The target is a helix-turn-helix protein from Pseudomonas: MNEFFPIECADSLHAIGALVKSRRLQNRQRQKDLAASLTISERTVRKIEAGDPSVELRSFMLVLWQLGLTQEVFQSRQQIEASSLASVQAPRKARVRLAGAKGDF

The starting minibinder is: SKKLQELIDKVLAESEEALKEVKKQAKTKEEAQRMSQEAMNRLMNDFLKEIFEATEKGEIKRIPVASVIKTYYKMNQMLFNFVNNFN

This is the structural model for those sequences.
Amino acid sequence: MNEFFPIECADSLHAIGALVKSRRLQNRQRQKDLAASLTISERTVRKIEAGDPSVELRSFMLVLWQLGLTQEVFQSRQQIEASSLASVQAPRKARVRLAGAKGDF
Amino acid sequence: SKKLQELIDKVLAESEEALKEVKKQAKTKEEAQRMSQEAMNRLMNDFLKEIFEATEKGEIKRIPVASVIKTYYKMNQMLFNFVNNFN
């Protein structure tokens, strides 16, 4: 295996991780909630959101699939850019918050 | 893994052939960009499906996500170069 990992690939993983975090928060899920739903560790979810390149592929794909991101991430684009990260964010003050015990979703 | 490398080699070769076909058929840069993006999207989706199927069959075991991201990046580079060099 070629061990070289281009910085552009690392940037893409960081952007994908940010997208995962954003979609999880839109769904009002804690990292532990997502991890439990997929029977993976919370640390694995944190690594995915951080763009860790060593995360096992099956866990990575399960998270993308659960969040409905497989098509969005892997559409052929010239590259995943920082602007893609910005376009994923919800309105600036509409971050998901629990307003009480059960939330209002 | 030998199976993973075979799938990587396959999708990269299919990508080269798809872009050659678009070059023959497209008449404008806009058409070439549309056709090539559509072909590469299909090839990426097929690649991911084949990896998942091979993983479920046990033909691919534990692998780091970096391997797939590297392949995705190469395909995007191929697309970028193709569109930018299209006359």

All structures and binding effects are computed rather than measured, and may be mistaken.

With N45L+Y73N, the predicted association with the target seems to hold, and the starting design is retained. In binder helix 2, Leu45 rests against target Thr70 and Gln71, where asparagine only grazed Gln71. In helix 3, Asn73 keeps target Glu8 but trades Cys9 for a hydrogen bond to Ser12. The binder also shifts and loses contacts with target Phe74, Gln75 and Ser76, so gains and losses may cancel.

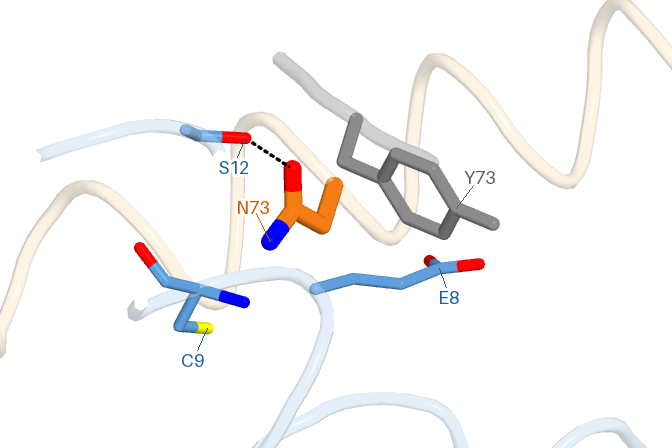
Y73N, with the old side chain gray, the new one orange, and target Glu8, Cys9 and Ser12 blue. Throughout, dashed lines are the polar contacts of just the one model drawn; a bond that most other predictions lack is treated as absent in the text.

In terms of predicted binding, F80K is neither a gain nor a loss, and is not kept. Phe80 in binder helix 3 lies against target Gln78, whereas lysine finds no steady partner, suggesting that this contact contributes little.

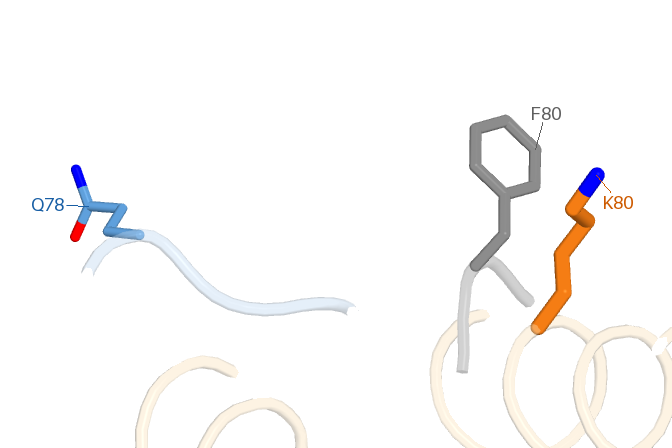
F80K beside target Gln78.

The computed effect of I63S on binding is a reduction. Ile63, in the binder loop before helix 3, holds target Leu57 through side-chain packing and a hydrogen bond between backbones. The mutant cannot be placed reliably, but small, polar serine probably covers the leucine poorly.

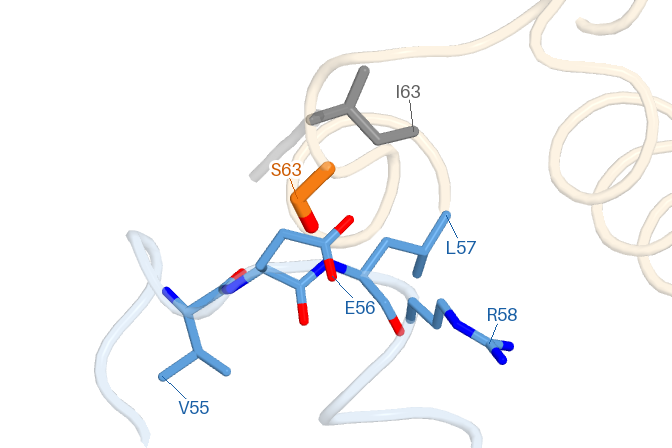
I63S laid onto the earlier design's pose, with target Val55, Glu56, Leu57 and Arg58.

The P64L+V65M mutant is predicted to bind far less strongly than the best design so far. Binder Pro64 in the loop meets target Ser54, while Val65 begins helix 3, nestling among target Leu13, Pro53 and Phe60 and bonding to the Val55 backbone. The mutant's geometry is uncertain; lost proline rigidity or crowding by methionine could each be responsible.

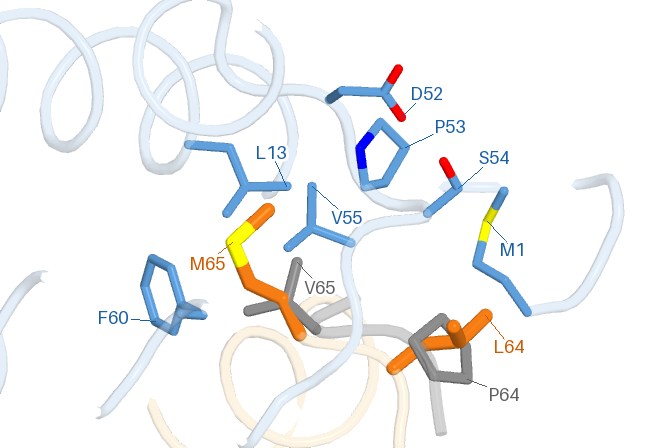
P64L+V65M with target residues including Leu13, Pro53, Ser54, Val55 and Phe60.

E56W+P64Y is expected to weaken binding. It removes both the salt bridge from Glu56 in binder helix 2 to target Arg58 and the proline beside target Ser54. Without a dependable model of the complex, neither bulky replacement can be singled out.

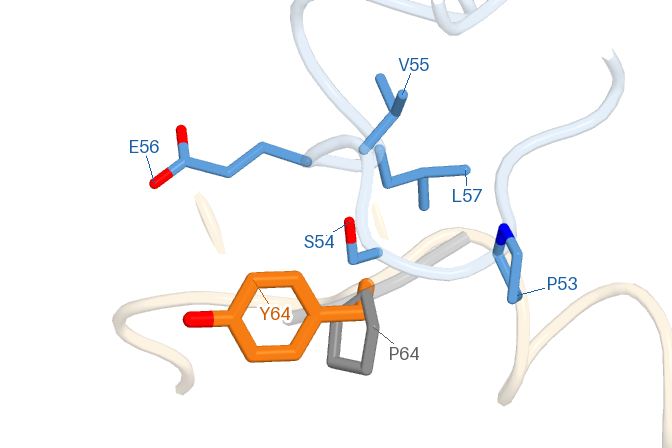
P64Y with target Pro53 through Leu57.

For N45M+Y72H, the computed binding outlook is strongly positive, and this mutant becomes the best design so far. Binder Met45 reaches target Phe74, where asparagine only brushed Gln71. In helix 3, His72 preserves the tyrosine's contact with Phe74 but hydrogen-bonds to the target backbone at Phe74 and Gln75 instead of Val73 and Gln75. Better burial of the phenyl ring and better placed bonds may both contribute.

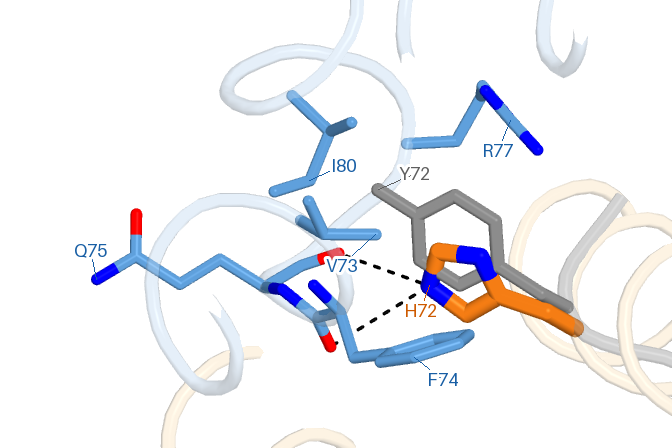
Y72H with target residues including Val73, Phe74 and Gln75.

With L48Q+I63K, the predicted association deteriorates sharply. Leu48 in binder helix 2 sits against target Met61 and Phe74, and binder Ile63 against target Leu57. No trustworthy pose emerges, but polar and charged replacements are presumably costly to bury on this hydrophobic surface.

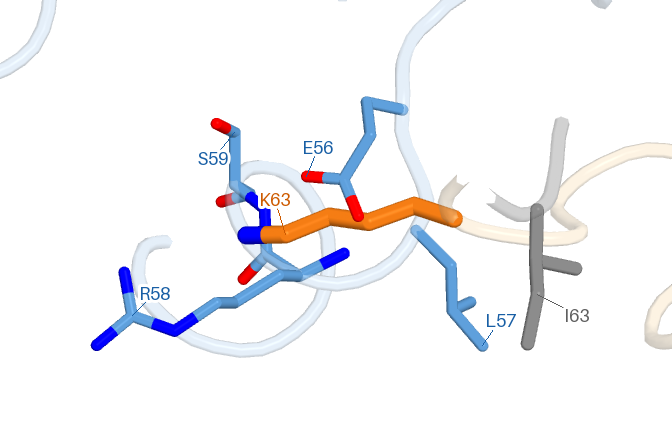
I63K laid onto the earlier design's pose, with target Glu56 through Ser59.

In modelled binding, I69M is about level with the best design so far and is set aside. Either side chain in binder helix 3 touches target Phe5, Cys9, Leu13 and Phe74, so this patch appears to accept a flexible hydrophobic residue as readily as a branched one.

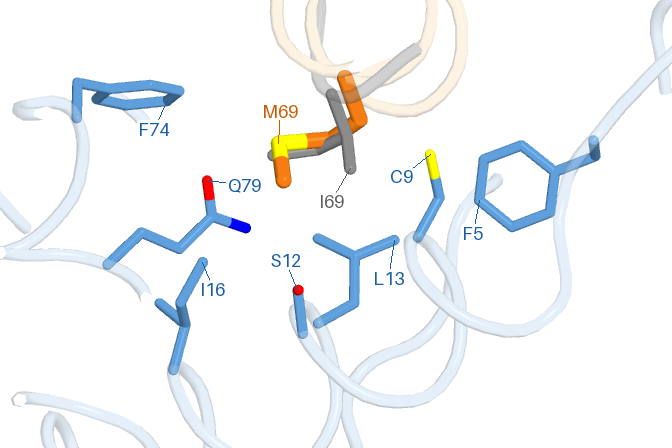
I69M with target residues including Phe5, Cys9, Leu13 and Phe74.

The predicted effect of Y73E is a reduction in binding. Binder Glu73 keeps target Cys9 and hydrogen-bonds to Ser12, but gives up the tyrosine's packing against Glu8. Losing the ring and placing an acid near that glutamate may both be unfavorable.

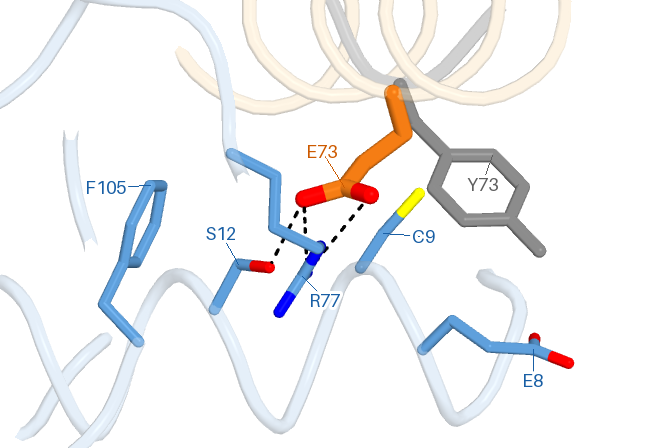
Y73E with target residues including Glu8, Cys9 and Ser12.

The V65L mutant is computed to bind less strongly than the best design so far. Binder Leu65 retains target Leu13, Phe60 and the backbone bond to Val55, but leans on Val55 in place of Pro53. The site seems shaped for the more compact valine.

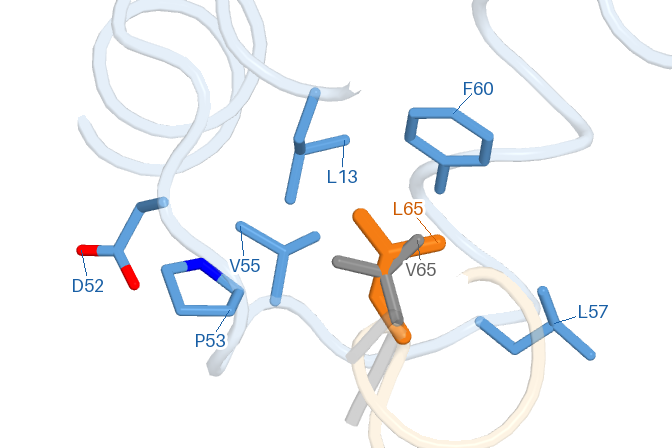
V65L with target residues including Leu13, Pro53, Val55 and Phe60.

L48M+A66V is predicted to weaken binding greatly. Binder Met48 keeps the leucine's partners, target Met61 and Phe74. Early in helix 3, Val66 still touches target Phe5 and Pro53 but lacks the alanine's backbone hydrogen bond to Pro53. That loss may matter, and new contacts from helix 2 to target Arg58 and Trp65 do not rescue the pair.

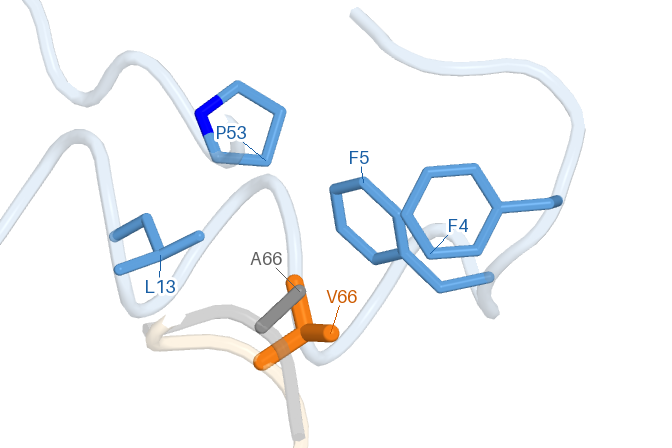
A66V with target Phe4, Phe5, Leu13 and Pro53.

For V68L, the modelled binding outlook is neutral, and valine stays. Leucine in binder helix 3 adds target Phe60 to the existing contacts with Leu57 and Phe74, so there appears to be room for extra bulk but little reward.

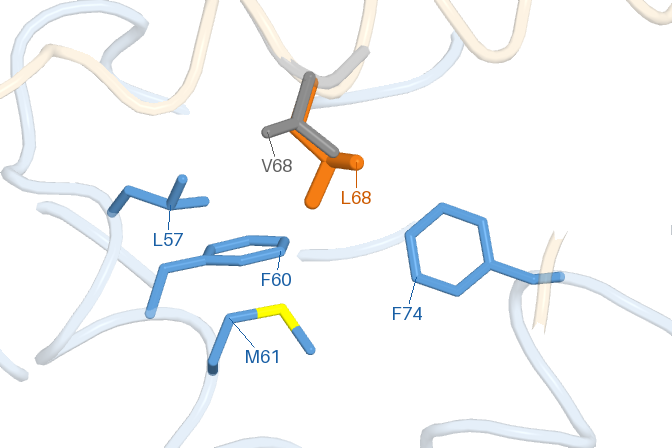
V68L with target Leu57, Phe60, Met61 and Phe74.

With A66V alone, the computed association deteriorates. Binder Val66 only skims target Pro53, losing the backbone bond and the contact with Phe5. The branched side chain probably prevents the close approach that alanine allows. The decline is smaller than with L48M+A66V, hinting that L48M adds a cost in that pair.

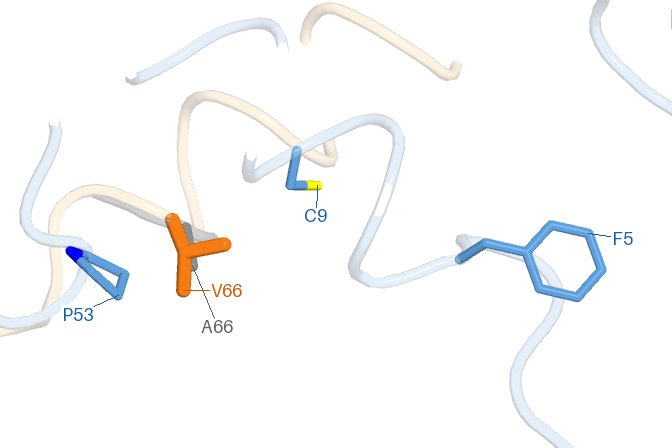
A66V with target Phe5, Cys9 and Pro53.

In terms of predicted binding, E56Q+Y73K is a step backward. Binder Glu56 has no stable target partner in the best design so far, nor does glutamine find one. Binder Lys73 retains target Glu8 and Cys9 and adds a hydrogen bond to Ser12. These contacts do not explain the decline, though lysine may pack less well than an aromatic ring.

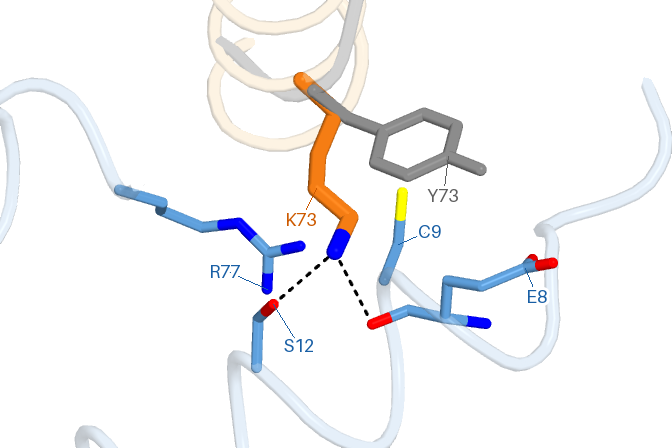
Y73K with target Glu8, Cys9, Ser12 and Arg77.

The computed effect of I51L+K70I on binding is a large improvement, and both substitutions are carried forward. In binder helix 2, Leu51 settles against target Leu57, which isoleucine scarcely reached. In helix 3, Ile70 rests on target Phe5, where lysine only brushed Phe4, Phe5, Pro6 and Cys9. Binder Phe52 also gains contact with target Arg58. Firmer hydrophobic packing is a plausible cause, although the credit cannot be divided.

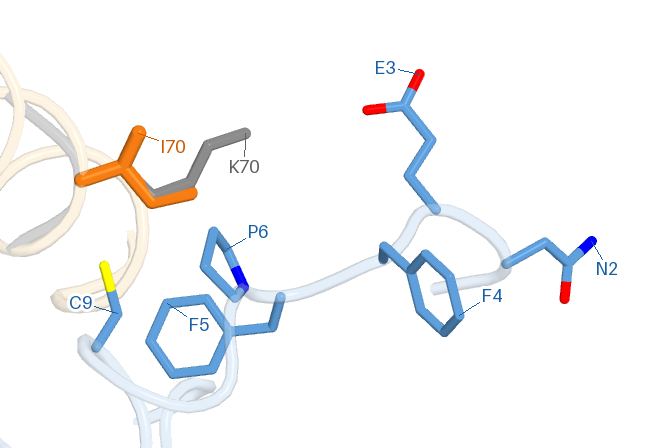
K70I with target residues including Phe4, Phe5, Pro6 and Cys9.

The Q37E mutant is expected to bind about as strongly as the best design so far, and is not adopted. In binder helix 2, Gln37 hydrogen-bonds to the target backbone at Ser76, whereas glutamate bonds at Gln78 and lies along Arg77. Binder Asn76 loses its hold on that arginine and His72 its bond to target Gln75, suggesting an even exchange.

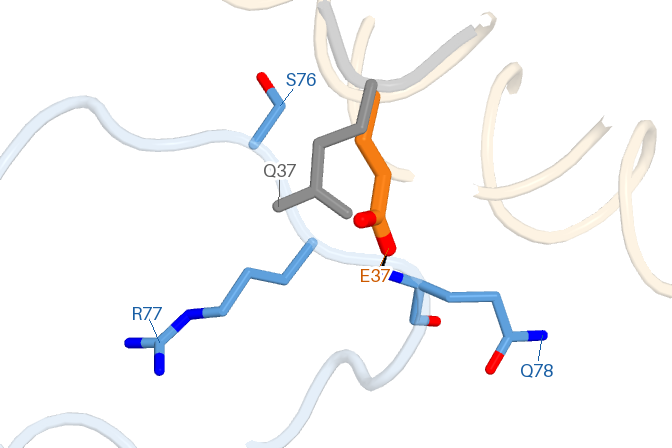
Q37E with target Ser76, Arg77 and Gln78.

F52L is predicted to strengthen binding and is kept. Phe52 in binder helix 2 touches target Arg58, Met61 and Trp65; leucine keeps the first two and exchanges Trp65 for Leu57. The smaller aliphatic side chain may fit more closely here, joining binder Leu51 and Ile63 around target Leu57.

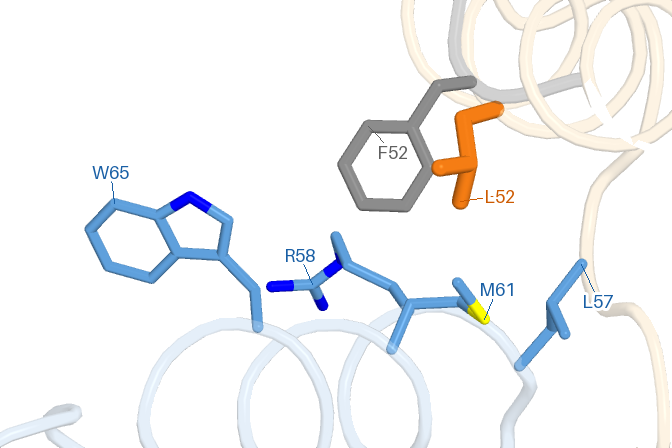
F52L with target Leu57, Arg58, Met61 and Trp65.

The best design overall, predicted to bind far better than the start, carries N45M+I51L+F52L+K70I+Y72H: SKKLQELIDKVLAESEEALKEVKKQAKTKEEAQRMSQEAMNRLMMDFLKELLEATEKGEIKRIPVASVIITHYKMNQMLFNFVNNFN

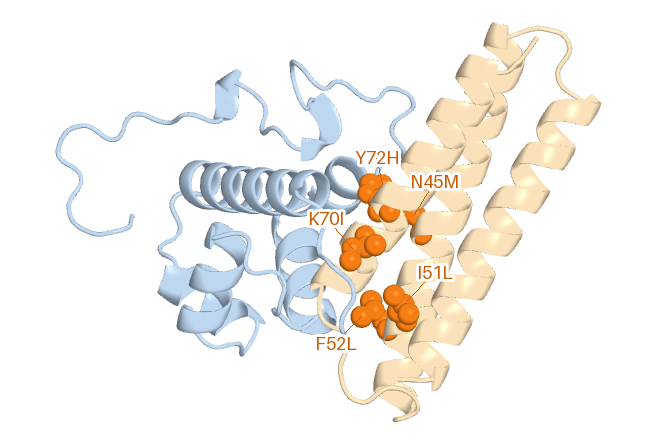
The final complex, with the target pale blue, the binder pale orange and the substituted side chains as orange spheres.

The predictions favor a binder that covers this target's hydrophobic surface with well-fitted nonpolar side chains. Binder Met44, Met45, Leu48 and Val68 gather around target Phe74; binder Leu51, Leu52 and Ile63 around target Leu57; and binder Ile69 and Ile70 against target Phe5. Binder positions 63, 65 and 66 also hydrogen-bond to the target backbone, a close approach that seems best served by keeping Pro64, compact Val65 and small Ala66. Polar side chains suit the target stretch from Phe74 to Arg77, whose backbone is engaged by binder Gln37, Asn41, His72 and Asn76.

The predictions disfavor polar residues at binder position 63, larger ones at 65 and 66, and probably charged replacements for Tyr73. Substitutions at Leu48 and Pro64 fare poorly, though they occur only in pairs. Additional contacts alone do not ensure a predicted gain, especially when they come at the expense of backbone hydrogen bonds.